# A helical minibinder against a HicA-family toxin

Target sequence: MLLTVVIQLNQLLKLSKLLYESISGKQLCKIVEQKGWVVRRITGSHHIYENPESEQILSIPVHRNQDLKIGTLKALMKIAQLSEEDLL

Starting binder sequence: SPEDALEEYKKRFRKRVKNTIKLIRRLIKIAAKLAKAGKKSKKAKRAAEILFRIIQRIIKRQQKEILDHVKRVKKAKKIIKKLRKAKKKLNQ

In silico complex, binder last:
Amino acid sequence: MLLTVVIQLNQLLKLSKLLYESISGKQLCKIVEQKGWVVRRITGSHHIYENPESEQILSIPVHRNQDLKIGTLKALMKIAQLSEEDLL
Amino acid sequence: SPEDALEEYKKRFRKRVKNTIKLIRRLIKIAAKLAKAGKKSKKAKRAAEILFRIIQRIIKRQQKEILDHVKRVKKAKKIIKKLRKAKKKLNQ
């Protein structure tokens, strides 16, 4: 019983990854702000963030509520040091 | 706007899934403790079995809700796209 529910929880976690594949740039901005990133300027469609704890600059494209392309989202997550759970 | 409403719906659903996963993890810890006590107590063994079945039902329900949610978001995006096209034509 315990092993069965642990396996089923892992299957649920894998399925839940579908939820962050529909994250917009606007929503990602809110998430990174909760992680201490501060918007410094907006250049065209890009919202430029800085964080005192990071040497990197985070450039998030915002096009109304349009979802980020998955490759762009993954790159931004790496820069922002976000886990998949942070997107939930 | 329809776009803002969809974003809020998606945000609330993600938060609900996050909270449900936290609940499942807590329930698994409780069920594991009951199963350990069940080595010396029939009452604890039965309680553990019941709780494991409850956890399975919660997981299956959440899986179904995620799949349904993905379908609803896809449909909503198509509707919003059609509305945006129609608005653009009216403004020409």

The target is a HicA-family addiction module toxin from the Terrabacteria group, and the binder is a 92-residue minibinder. The site has two parts. The target's N-terminal helix offers a hydrophobic stripe, including L2, V5, L9, L12, L15 and L19, against which the binder's first and second helices lie. Beside it is a more polar rim, formed by target S22, S24, Q27, K30, N65 and D67, with the C-terminal L88 nearby. This rim faces the early turns of the first helix.

All structures and binding outcomes here are computed, not measured. Each mutant carries one or two swaps in the binder and is compared with the incumbent, the best design so far.

## The target's C-terminus and polar rim

The first mutant is K18R, in the first helix, where the lysine rests against target L88. Prediction places it about level with the incumbent. Arginine keeps the contact and adds a hydrogen bond to the L88 backbone, to no evident benefit. The starting design stays.

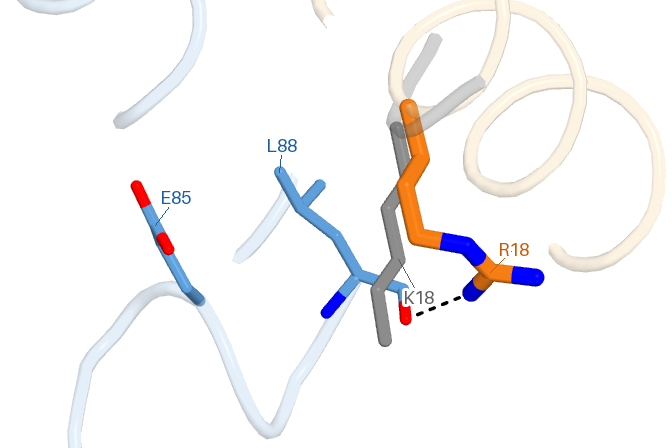
K18R near target E85 and L88, with the old side chain in gray, the new one in orange and target residues in blue. These views use one predicted model apiece and draw its polar contacts as dashes; only those that persist from model to model count as bonds in the text.

K11E+K18R repeats that swap and also replaces a lysine lying near the like charge of target K30. Introduced into the binder, the pair improves predicted affinity. E11 forms a salt bridge with K30 and hydrogen-bonds to target Q27, as binder R14 now does too, while R18 again bonds to the L88 backbone. Since K18R alone makes little difference, the gain probably comes from turning repulsion into attraction at position 11. Both swaps are carried into the new incumbent.

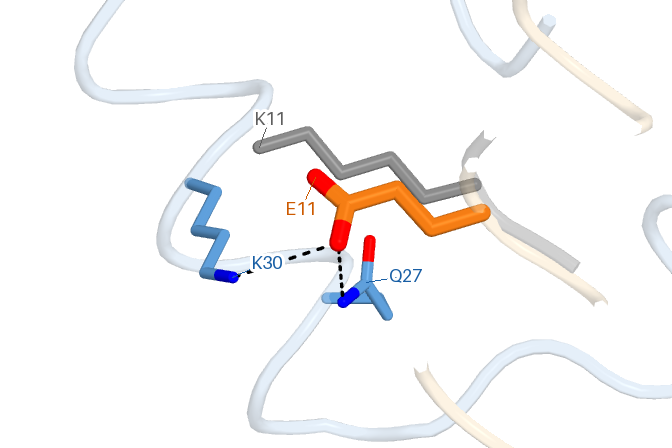
K11E beside target Q27 and K30.

In D4E+R14K, the original aspartate hydrogen-bonds to target N65. The arginine lies against target L19, I23 and L88 and bonds to Q27 and the L87 backbone. The modelled interaction is weakened in this variant. E4 finds no lasting partner, and K14 keeps only L19 and L88. Binder E7 and K10 also lose hydrogen bonds, and E11 its salt bridge. Either swap may be disturbing a shared polar network.

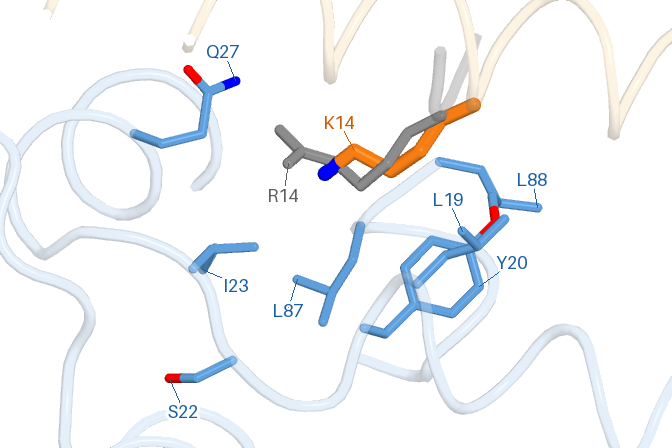
R14K among target L19, I23, Q27, L87 and L88.

## Along the target's N-terminal helix

R25K+Q56E alters a first-helix arginine paired with target E85 and a second-helix glutamine touching target V5. The expected outcome is no real change in binding. Lysine preserves the salt bridge, and E56 trades V5 for a hydrogen bond to target Q8, apparently an even exchange. Neither swap is kept.

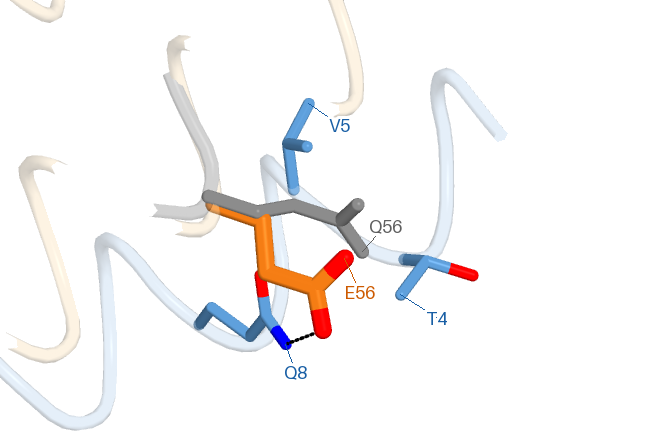
Q56E near target T4, V5 and Q8.

D4F+I66N replaces the aspartate bonded to target N65 and a second-helix isoleucine that covers target L15, S16 and L19. If we introduce both, the model shows looser binding. F4 only grazes N65, and N66 bonds to S16 but gives up the leucines. A polar amide is probably a poor cover for this hydrophobic patch, although the lost bond at position 4 could also contribute.

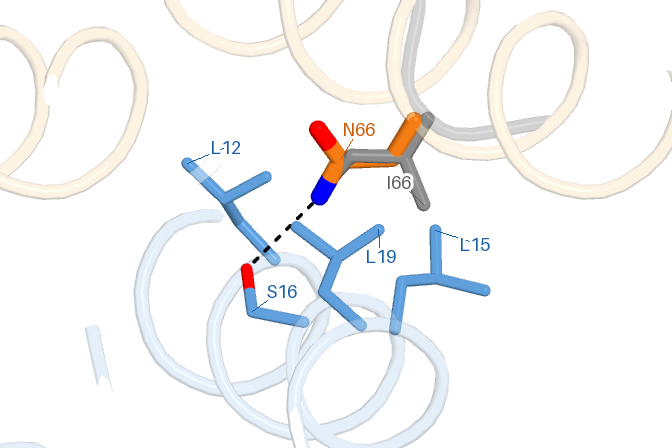
I66N facing target L12, L15, S16 and L19.

K64T changes a second-helix lysine with no persistent target contact. The computed verdict is essentially unchanged binding. Threonine makes no lasting contact either, as expected outside the interface, and the incumbent stands.

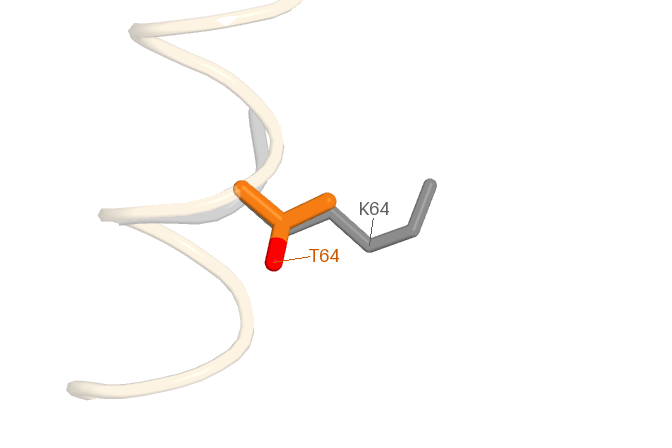
K64T, with no target residue close enough to be drawn.

## Between the rim and the hydrophobic stripe

E11R+I55V replaces the glutamate engaging target Q27 and K30 and shortens a second-helix isoleucine on target V5. Prediction places it below the incumbent. V55 still reaches V5, while R11 touches Q27 with neither the hydrogen bond nor the salt bridge. Returning a positive charge to the neighborhood of K30 is the likelier cause, though the valine is not tested alone.

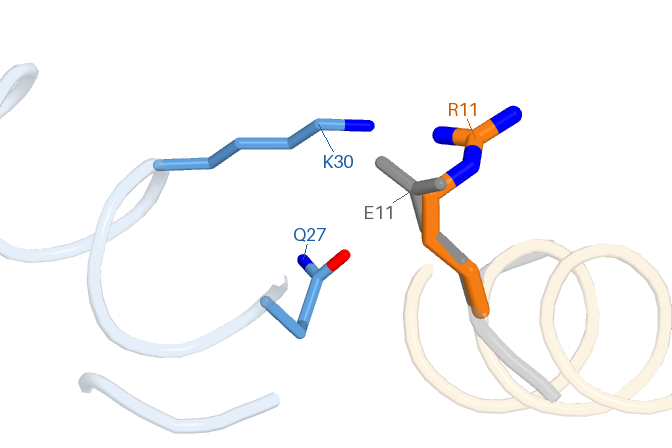
E11R beside target Q27 and K30.

R18Y+Q56E changes the arginine that touches target L88 and bonds to its backbone, along with the glutamine on target V5. With these swaps in the binder, predicted affinity is conserved. Tyrosine lies against L88 without the hydrogen bond, and E56 again bonds to target Q8. That backbone bond appears dispensable, and the incumbent is retained.

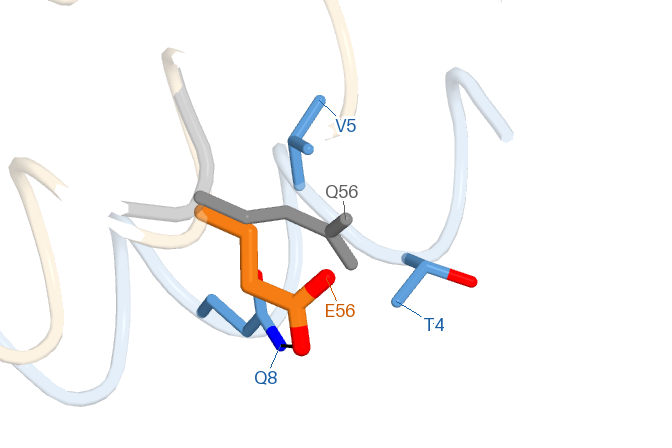
Q56E with target T4, V5 and Q8.

R14K+I55F revisits the arginine spanning target L19, I23, Q27, L87 and L88, and the isoleucine on target V5. Here the modelled interaction is greatly weakened. K14 retains only L19. F55 still touches V5, but binder A32 loses target L2. Lysine's single amino group probably cannot replace the broad, multiply bonding guanidinium, and the bulky ring may add a cost of its own.

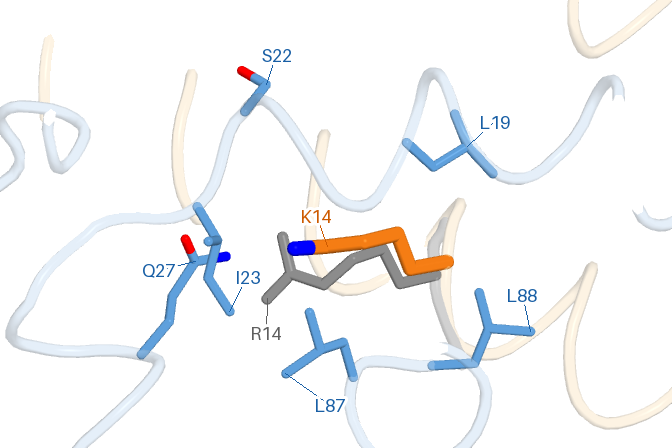
R14K amid target L19, I23, Q27, L87 and L88.

E11S+R14L replaces both of the side chains that bond to target Q27, one also paired with K30 and the other reaching from L19 to L88. The predicted outcome is a loss of binding. Serine scarcely reaches Q27, and leucine touches only L19. Both seem too short for their partners, but their shares of the loss cannot be separated.

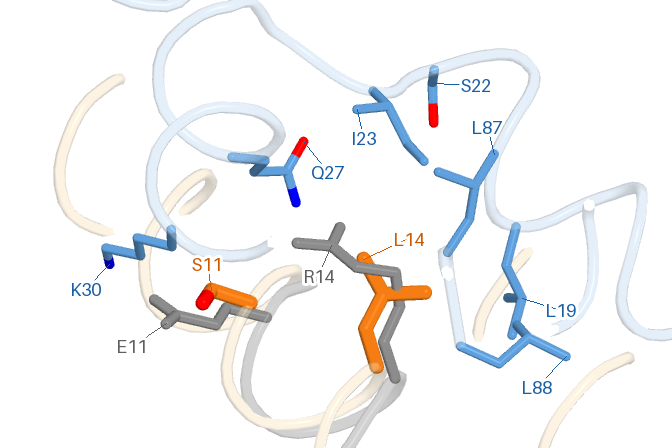
E11S+R14L near target L19, I23, Q27, K30 and L88.

## The flanks at target E85 and N65

R25K on its own changes the arginine paired with target E85. If we introduce it, the model shows steady binding. Lysine keeps the salt bridge and also touches target L9, so the two bases seem interchangeable here. The swap is not carried forward.

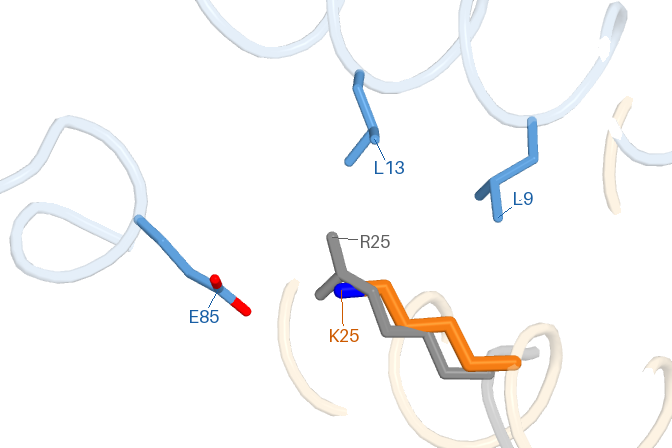
R25K near target L9, L13 and E85.

E3K+R25Y combines a swap near the binder's N-terminus, where E3 has a backbone-mediated hydrogen bond with target N65, with another at the arginine facing E85. The computed verdict is reduced binding. K3 touches N65 without bonding, Y25 leaves E85 for target L9, and binder A32 loses target L2. With a polar link gone at each site, neither swap can be singled out.

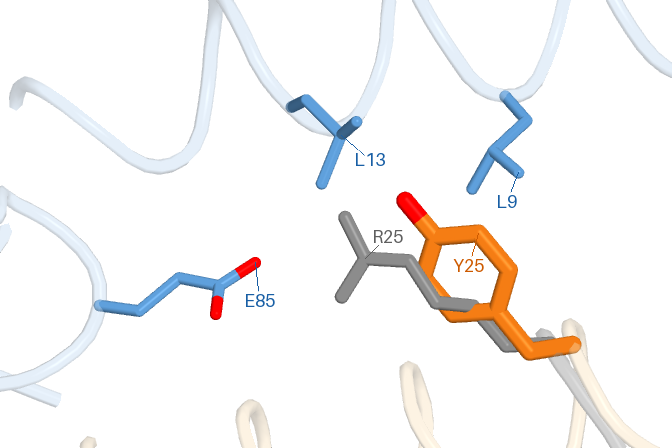
R25Y near target L9, L13 and E85.

E3D shortens that same glutamate at target N65 by one methylene. Prediction places it above the incumbent. Aspartate both rests against N65 and hydrogen-bonds to it, in place of the backbone-mediated link. A close approach of like charges, binder R84 and target R64, also disappears. The shorter acid probably fits the asparagine better, and E3D joins K11E+K18R in the incumbent.

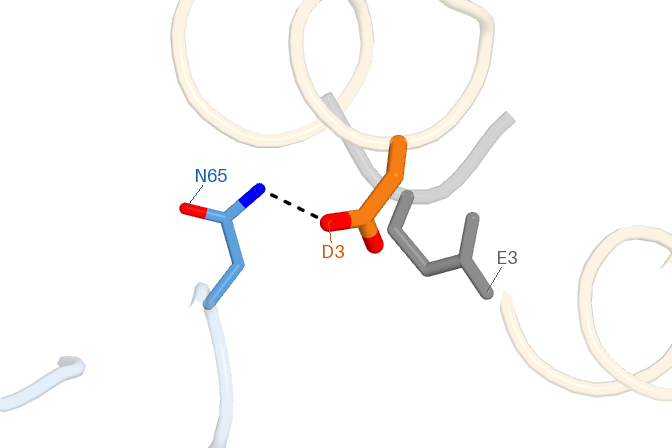
E3D beside target N65.

R25K+F52W changes the partner of target E85 and enlarges a second-helix phenylalanine covering target M1, L2 and V5. Introduced together, they leave predicted affinity about the same. Tryptophan covers the same residues, while K25 touches target L9 without the salt bridge. Binder K10 and Q56 gain bonds to target S22 and Q8, but A32 and I55 lose L2 and V5. These changes may offset one another, and neither swap is kept.

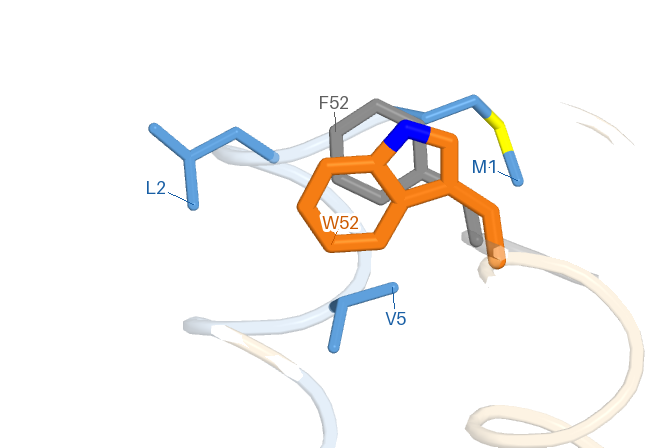
F52W against target M1, L2 and V5.

K10R replaces a first-helix lysine that touches target S22, bonds to its backbone and pairs with target D67. In this variant the modelled interaction is weakened. Arginine keeps both polar links and adds another bond to S22, so the local contacts do not explain the result. Binder D3 loses its bond to target N65 and H69 loses target L19, hinting that the larger group shifts the fit elsewhere.

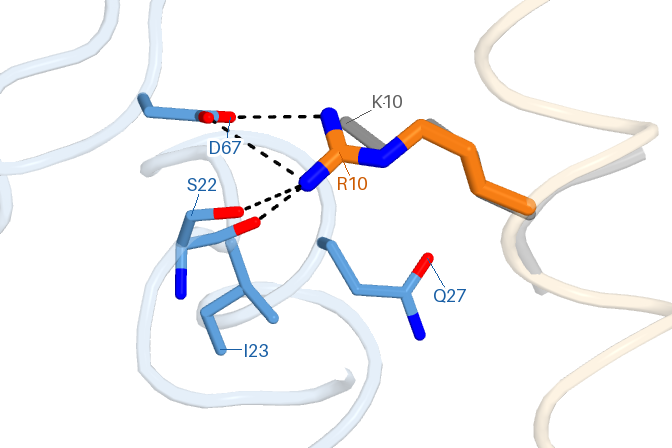
K10R among target S22, I23, Q27 and D67.

D3N+R25H replaces the aspartate bonded to target N65 and the arginine paired with E85. The expected outcome is a loss of binding. N3 touches N65 without bonding, H25 contacts target L9 instead of E85, and binder A32 loses target L2. R25K+F52W tolerates losing both the E85 and L2 contacts, which casts suspicion on position 3 without isolating it.

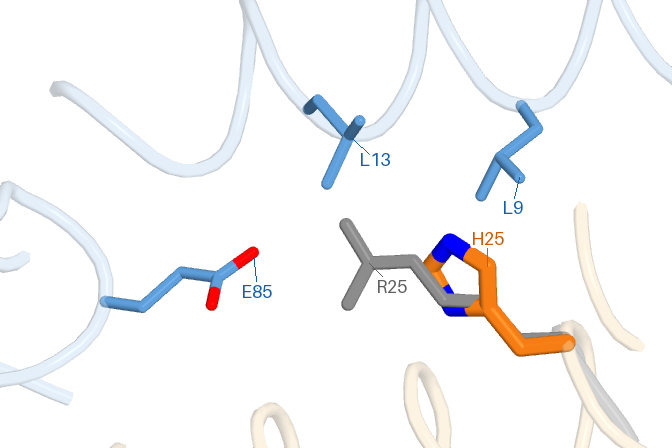
R25H near target L9, L13 and E85.

## Around target Q27 and Q8

E7S shortens a first-helix glutamate that bonds to target S24, has a backbone-mediated bond with Q27, and lies against Q27 and N65. If we introduce it, the model shows much looser binding. Serine only brushes N65 and target D67. Binder D3 also loses its bond to N65, and R14 loses target L87 and L88. The glutamate's reach appears to hold the whole rim in register.

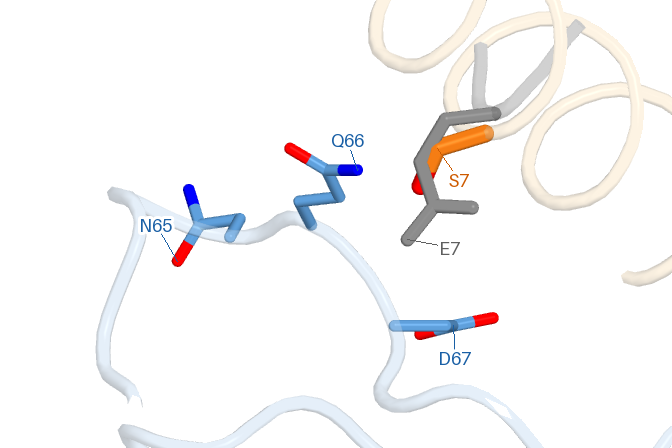
E7S near target N65, Q66 and D67, with the old binder laid onto the new pose.

R14L now comes alone, replacing the arginine that contacts target L19, I23 and L88 and bonds to Q27 and the L87 backbone. The computed verdict is sharply reduced binding. Leucine keeps only L19, and binder D3 loses its bond to target N65. Despite the hydrophobic neighbors, this position seems to need length and hydrogen-bond donors together.

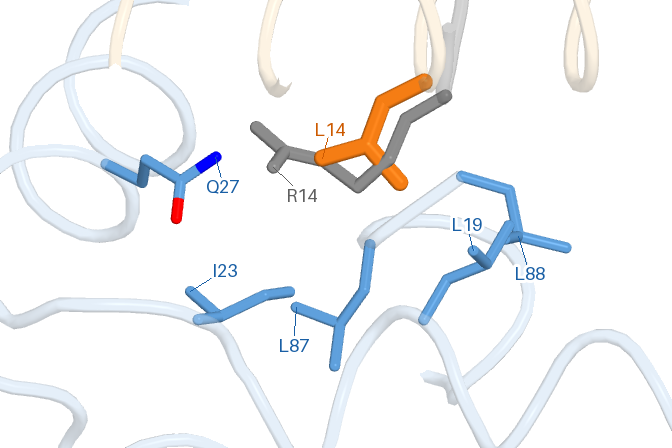
R14L among target L19, I23, Q27, L87 and L88.

Q56T shortens the second-helix glutamine on target V5. Prediction places it about level with the incumbent. Like glutamate, threonine leaves V5 and bonds to target Q8, suggesting that either contact serves equally well. The swap is not kept.

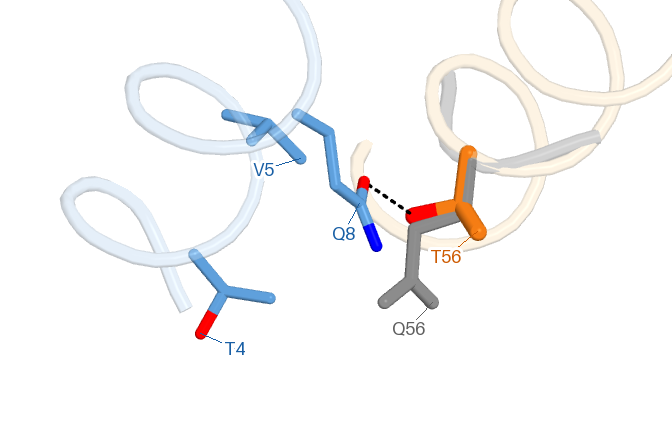
Q56T near target T4, V5 and Q8.

## The interface as a whole

The best design carries E3D+K11E+K18R. It is predicted to bind far better than the start, with a confidently modelled interface.

Final binder sequence: SPDDALEEYKERFRKRVRNTIKLIRRLIKIAAKLAKAGKKSKKAKRAAEILFRIIQRIIKRQQKEILDHVKRVKKAKKIIKKLRKAKKKLNQ

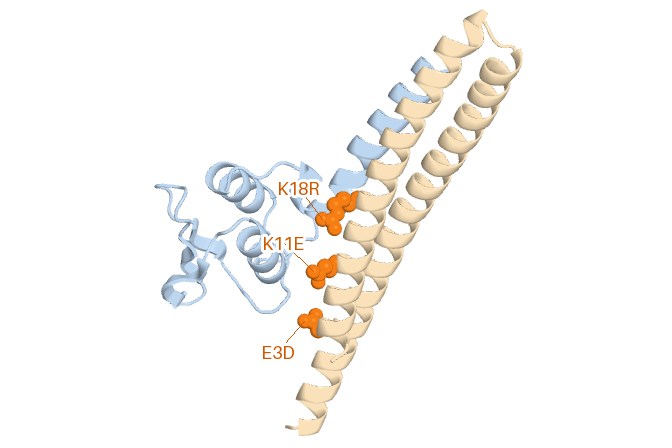
The final complex, with the target in pale blue, the binder in pale orange and side chains that differ from the start as orange spheres.

The predictions favor precise polar matching along the binder's first helix. They call for aspartate at 3 against target N65, glutamate at 7 reaching target S24 and Q27, lysine at 10 between target S22 and D67, and glutamate at 11 opposite target K30. Arginine at 14 ties the target's L19 and Q27 to its C-terminus. Aspartate at 4 is worth keeping for N65, although it is only ever replaced alongside another swap.

Hydrophobic side chains at binder positions 13, 17, 21, 24, 28, 52, 55, 59, 66, 67 and 70 cover the target's N-terminal helix, though most go untested. Positions 18, 56 and 64 tolerate the alternatives tried, 25 accepts either arginine or lysine, and 52 appears to accept tryptophan.

The predictions argue most strongly against shortening E7 or replacing R14. They also disfavor arginine at 10 and, less conclusively, a positive charge at 11 or a polar residue at 66. An added hydrogen bond is not enough to recommend a swap, since the modelled gains come where like charges are relieved and the surrounding network stays intact.